# A helical minibinder against NATD1

A phenylalanine near the C-terminus of NATD1, a protein from Triatominae, offers its ring to two helices of an 82-residue minibinder. Every structure and every change in binding described here comes from computation rather than measurement.

Target: MAAFLYKPLLRNLKLDVLQLQTKPLFLSSVLKGLIHDEEKHYFILKMPNGVAHVTYKKLNGVLDLNHTYVPEKFRGTGVAAALAKEVFDYCLRNGIHVKISCNYLERYYEAHSSFYQSIVV

Starting binder: SLKRYLRLKKMFEKKFAKNEKRVNKLSKALGETPEQYYEIKAAFQAGAAQGEAGLMAMADANFALSELIDDMKKEVQRRKNQ

Here is the predicted structure of the unmutated complex.
């Protein structure tokens, strides 16, 4: 079946989860907002069956975004990109300047730098 | 401004076209094209039709296509390792 390519890339039935990446409204309604824990220095995106997060170090009023965690069951589903977007949108909206020390967030920023360059140091 | 919009749109269109060539080569190697490609292309085209409001959607589609390419490369390598 044509799904042969999808099955190895999706690891079982992850095709339905990957299509969440092409349906932003559905993903937005399921993920329900970003939580910023200023005391523990992380941003949390809650999902029905798990949590994804970005951690940072605070340096002279700048947040050094240094690690992105997404549970393996959500890898390849668009959750990492959604988390990156939520974090960058939050920082842009709140005038928070960031440094990027995480490979994933750096690649995300490179693709979206036209929108976030004003907050990245 | 209109100048900034047209510059960014052109940049995203160039990136997307280059990555489509990559997808075509990988699809030939795999004997099929992933369904995600057509969904990403539709999202890109929809963004391109929405003026300045669609620029983010074009960037999102470009990033998604780059991630799809990485997955296709992994599958090609997996088959070589069989």

That ring is the target's F115, and the binder's F12, L55, M56 and A59 gather around it. From helix 1, the binder's R4 hydrogen-bonds to the backbone of target S114, while L8 rests against the same serine. On helix 3, D60 and E67 hydrogen-bond to target H112 and Y104, respectively, with F63 between them. Each mutant is compared with the baseline, the best design so far.

## Helix 3 and its supporting helices

With F63→L in place, the binder is predicted to fall far short of the baseline. The phenylalanine sits among target A81, Y104, R107, Y108, A111 and H112, and with leucine the complex cannot be placed reliably. Leucine is hydrophobic too, but probably lacks the broad, flat surface this aromatic pocket needs. F63 stays.

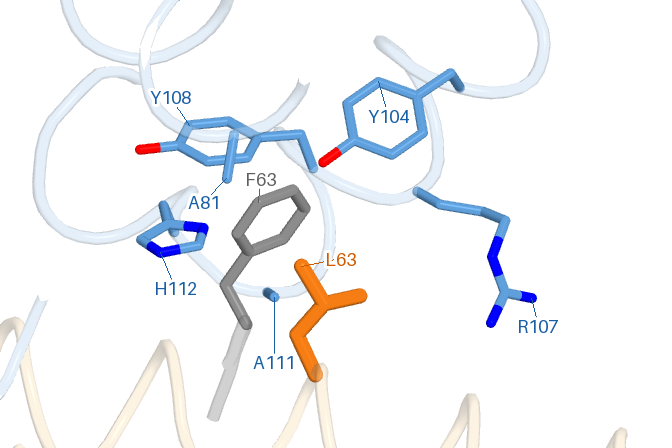
F63→L beside target Y104, Y108 and H112, with the old side chain gray, the new one orange and target residues blue. In every panel, a dashed line is a polar contact in that particular model; only those that persist from model to model count as bonds in the text.

The model says E13→L, in helix 1, strengthens the interface. Neither side chain touches the target consistently, but the binder shifts and its Q36 meets target L10. The benefit is presumably indirect, perhaps through better packing among the binder's helices. This mutant becomes the baseline.

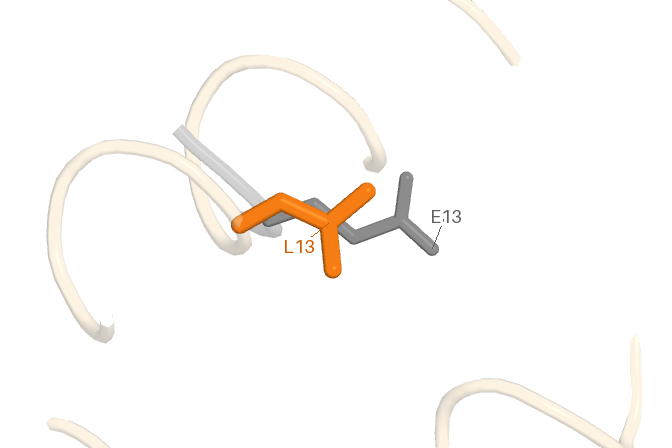
E13→L, with no target residue near enough to draw.

In helix 2, A43→L weakens predicted binding. The pose moves, though neither residue makes a lasting contact with the target. The larger side chain may crowd its surroundings, but the contacts leave the cause open. Alanine is retained.

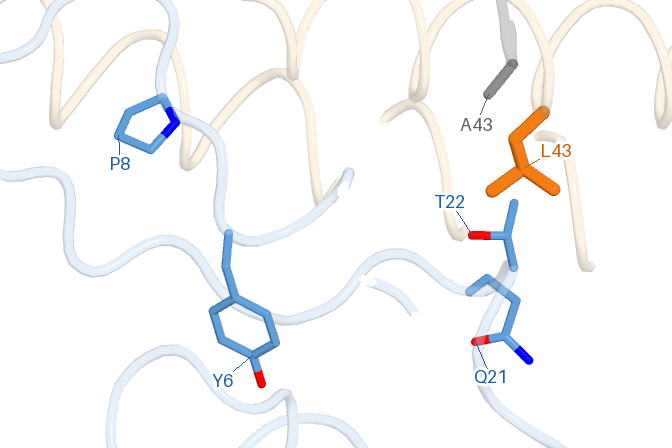
A43→L with target Y6, P8, Q21 and T22.

For F63→S, the forecast is much poorer binding. The ring's packing around target Y104, Y108 and H112 gives way to a complex with no dependable arrangement. A small, polar serine would leave the pocket largely empty, which fits the leucine result. The baseline stands.

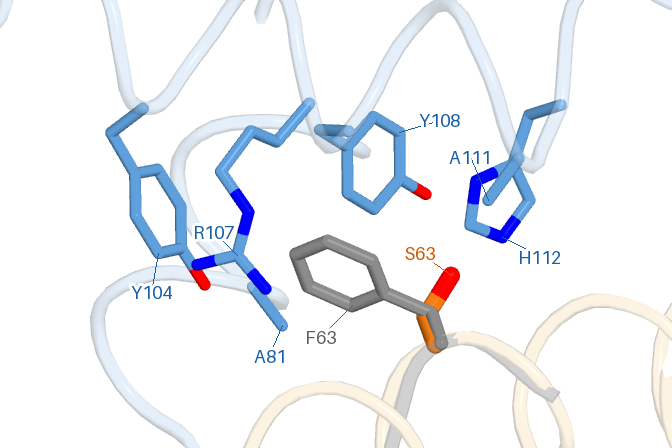
F63→S laid onto the earlier pose, among target A81, Y104, R107, Y108, A111 and H112.

With E67→R and L68→E together, predicted binding drops sharply. E67 had hydrogen-bonded to target Y104, L68 had no regular partner, and the mutant finds no convincing placement. Arginine could be repelled by target R107, or glutamate could disturb the binder's hydrophobic packing. The effects cannot be separated, and neither mutation is kept.

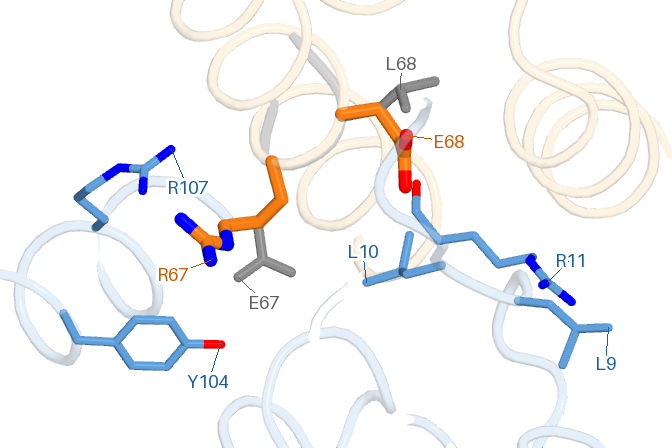
E67→R and L68→E laid onto the earlier pose, near target L9, L10, R11, Y104 and R107.

## The loop and helices 1 and 2

With P34→G in place, the binder roughly matches the baseline in the prediction. This loop position has no persistent target contact either way. The pose shifts and binder Q36 leaves target L10, suggesting that neither this contact nor proline's rigidity is essential. With nothing gained, proline stays.

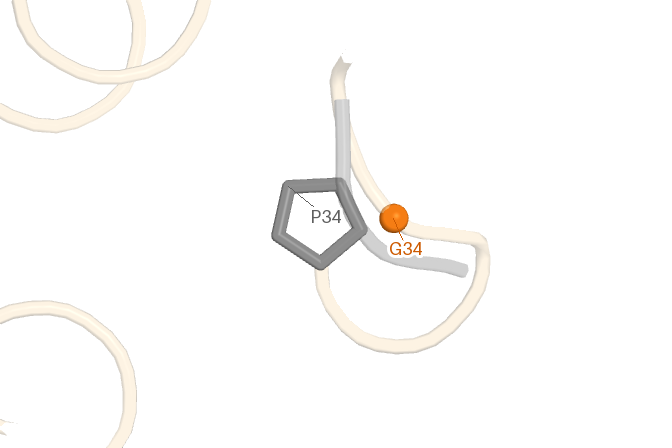
P34→G with the old binder laid onto the new pose and no target residue close enough to show.

According to the model, K9→L in the binder's helix 1 severely weakens the interface. The lysine makes no stable target contact, yet the mutant's docking becomes uncertain. The contacts do not explain this, though the charge might help support the binder's own structure. The mutation is dropped.

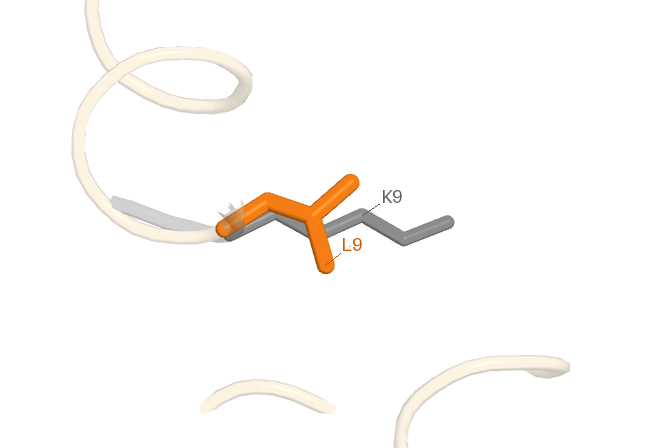
K9→L laid onto the earlier pose, with no target residue within drawing range.

At the start of helix 2, E35→V greatly reduces predicted binding. The glutamate has no consistent partner on the target, but with valine no trustworthy pose emerges. An acidic residue suits the beginning of a helix better than a β-branched one, which is a possible reason. E35 remains.

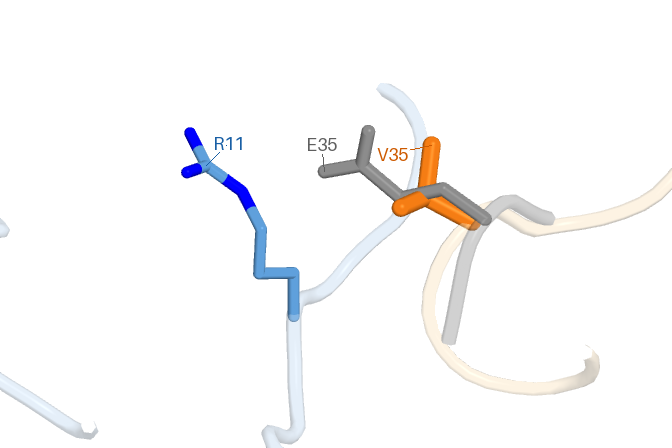
E35→V laid onto the earlier pose, near target R11.

For G47→A, further along helix 2, binding is expected to improve. Neither residue engages the target, and the shifted pose even gives up binder Q36's contact with target L10. Alanine favors a helix far more than glycine does, so a steadier scaffold is a plausible explanation. It joins E13→L in the baseline.

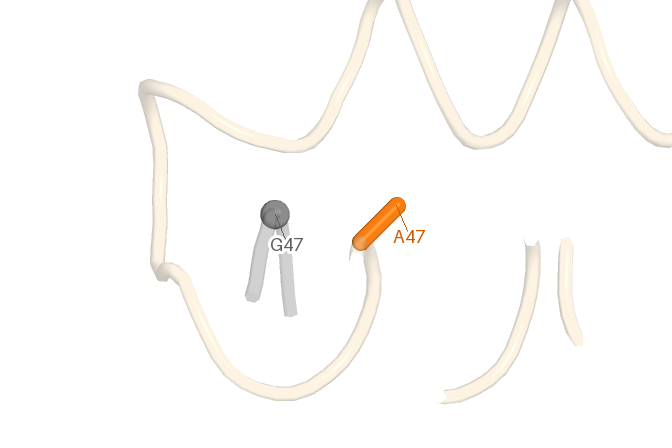
G47→A, with no target residue near enough to appear.

## Helix 3 and the target's N-terminal segment

With N19→L and K74→E together, modelled binding improves. Position 19, in helix 1, stays clear of the target, while position 74, in helix 3, loses its contact with target M1. As the binder resettles, Q36 returns to target L10 and the backbone of D71 hydrogen-bonds to target Y6. These contacts may help, but neither mutation can be credited alone. Both enter the baseline.

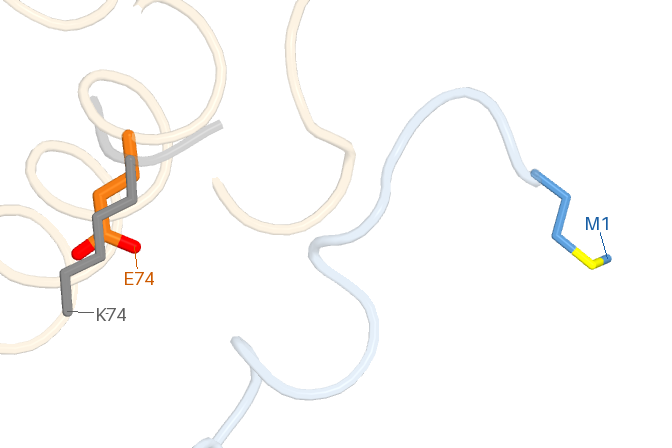
K74→E beside target M1.

With L68→V in place, the binder is predicted to perform about as well as the baseline. Leucine only grazes target L9, and the shorter valine has no regular contact. The pose shifts, shedding the Q36 contact and D71 hydrogen bond just gained, so these appear dispensable. L68 is kept.

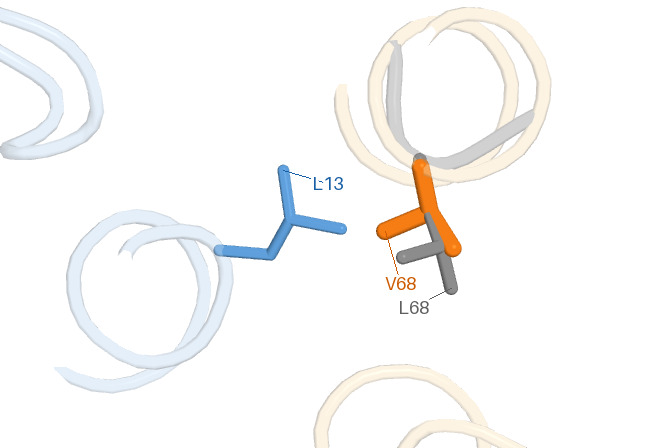
L68→V near target L13, with the old binder laid onto the new pose.

The model says F63→W weakens the interface. Tryptophan keeps most of the pocket contacts and adds a hydrogen bond to target Y104, but loses target A81. The binder shifts, giving up D71's hydrogen bond and E75's packing at target Y6. An aromatic ring seems to preserve docking where leucine and serine do not, yet this one is probably too bulky to seat as well. Phenylalanine stays.

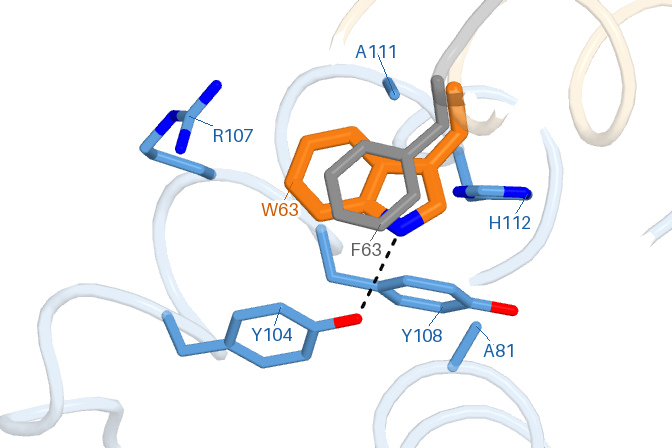
F63→W among target A81, Y104, R107, Y108, A111 and H112.

Late in helix 3, M72→I leaves predicted binding about as it is. Methionine brushes target Y6, whereas isoleucine brushes target F4 in an altered pose. The binder's D71 hydrogen bond and E75 packing at Y6 disappear without evident cost, suggesting an adaptable edge of the interface. The baseline is unchanged.

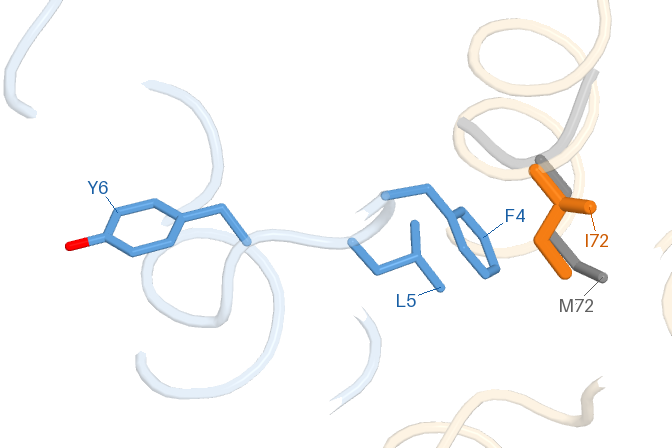
M72→I beside target F4, L5 and Y6.

## Around target F115 and Y6

For M56→G, in helix 3, the prediction is weaker binding. Methionine lies against target F115, which glycine scarcely reaches. The pose moves, and binder Q36 loses target L10 while D71's hydrogen bond and E75's packing at target Y6 also go. Glycine likely both uncovers the ring and loosens the helix, and it is not adopted.

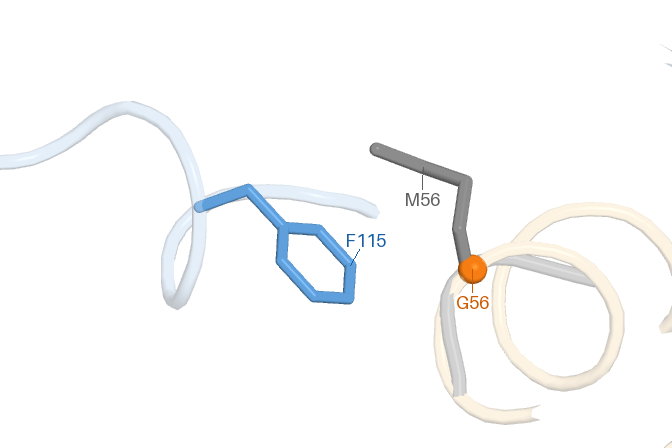
M56→G beside target F115, with the old binder laid onto the new pose.

With F12→L, in helix 1, computed binding weakens. Phenylalanine packs against target F115, but leucine makes no sustained contact, apparently lacking the reach. The accompanying shift removes binder Q36's contact with target L10 and D71's hydrogen bond to target Y6. F12 is retained.

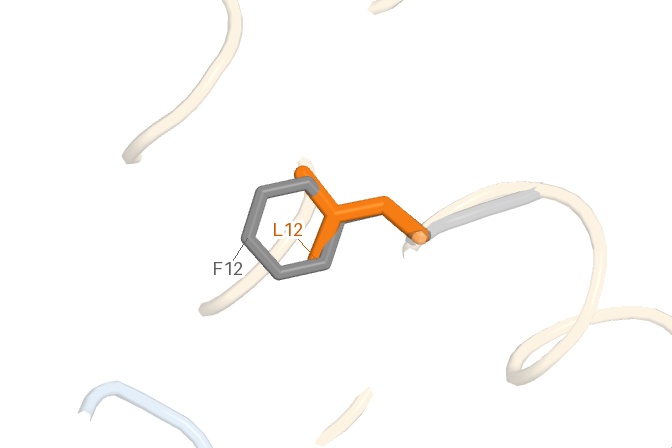
F12→L with the old binder laid onto the new pose and no target residue close enough to draw.

With D71→K in place, the binder is predicted to do far worse than the baseline. The aspartate, in helix 3, packs against target Y6 and L9 and hydrogen-bonds to Y6 through its backbone. Lysine only skims target G76 in a shifted pose, and binder Q36 and E75 lose target L10 and Y6. Other mutants shed the hydrogen bond harmlessly, so the likelier problem is a long, positive side chain near target arginines. D71 stays.

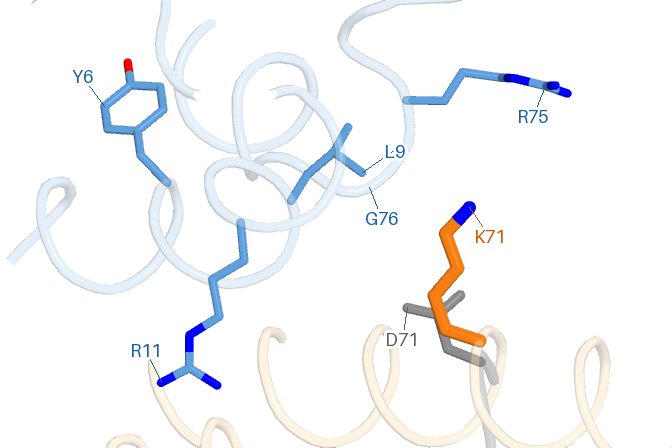
D71→K with target Y6, L9, R11, R75 and G76.

## The whole interface

The best design carries E13→L, N19→L, G47→A and K74→E. It is predicted to bind far better than the starting binder, with a confidently modelled interface, although none of these new side chains makes a steady target contact.

Final binder: SLKRYLRLKKMFLKKFAKLEKRVNKLSKALGETPEQYYEIKAAFQAAAAQGEAGLMAMADANFALSELIDDMKEEVQRRKNQ

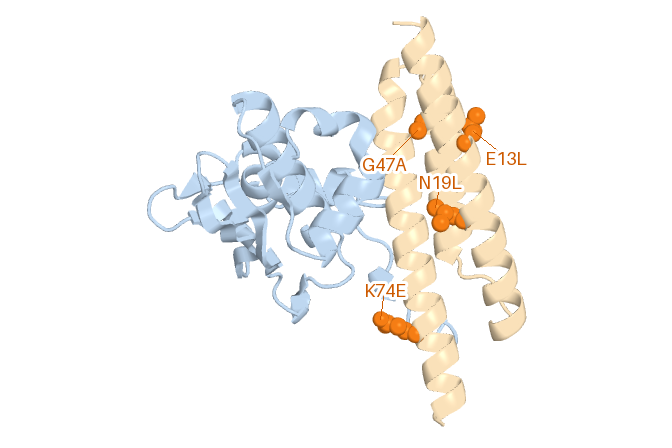
The final complex, with the target pale blue, the binder pale orange and side chains that differ from the start as orange spheres.

The predictions favor phenylalanine at binder position 63, in the pocket lined by target Y104, Y108 and H112, and large hydrophobic side chains at 12 and 56 against target F115. Acidic residues accompany this core: binder D60 and E67 hydrogen-bond to target H112 and Y104, while D70 and E39 form salt bridges with target R107 and K14, though none is tested alone. Contacts with the target's N-terminal segment look more adaptable, but aspartate is strongly preferred to lysine at binder position 71.

Away from direct contact, the predictions favor leucine at 13, alanine at 47, and L19 paired with E74. They argue against resizing F63, trimming F12 or M56, enlarging A43, combining R67 with E68, or swapping the binder's K9 or E35 for the hydrophobic residues tried.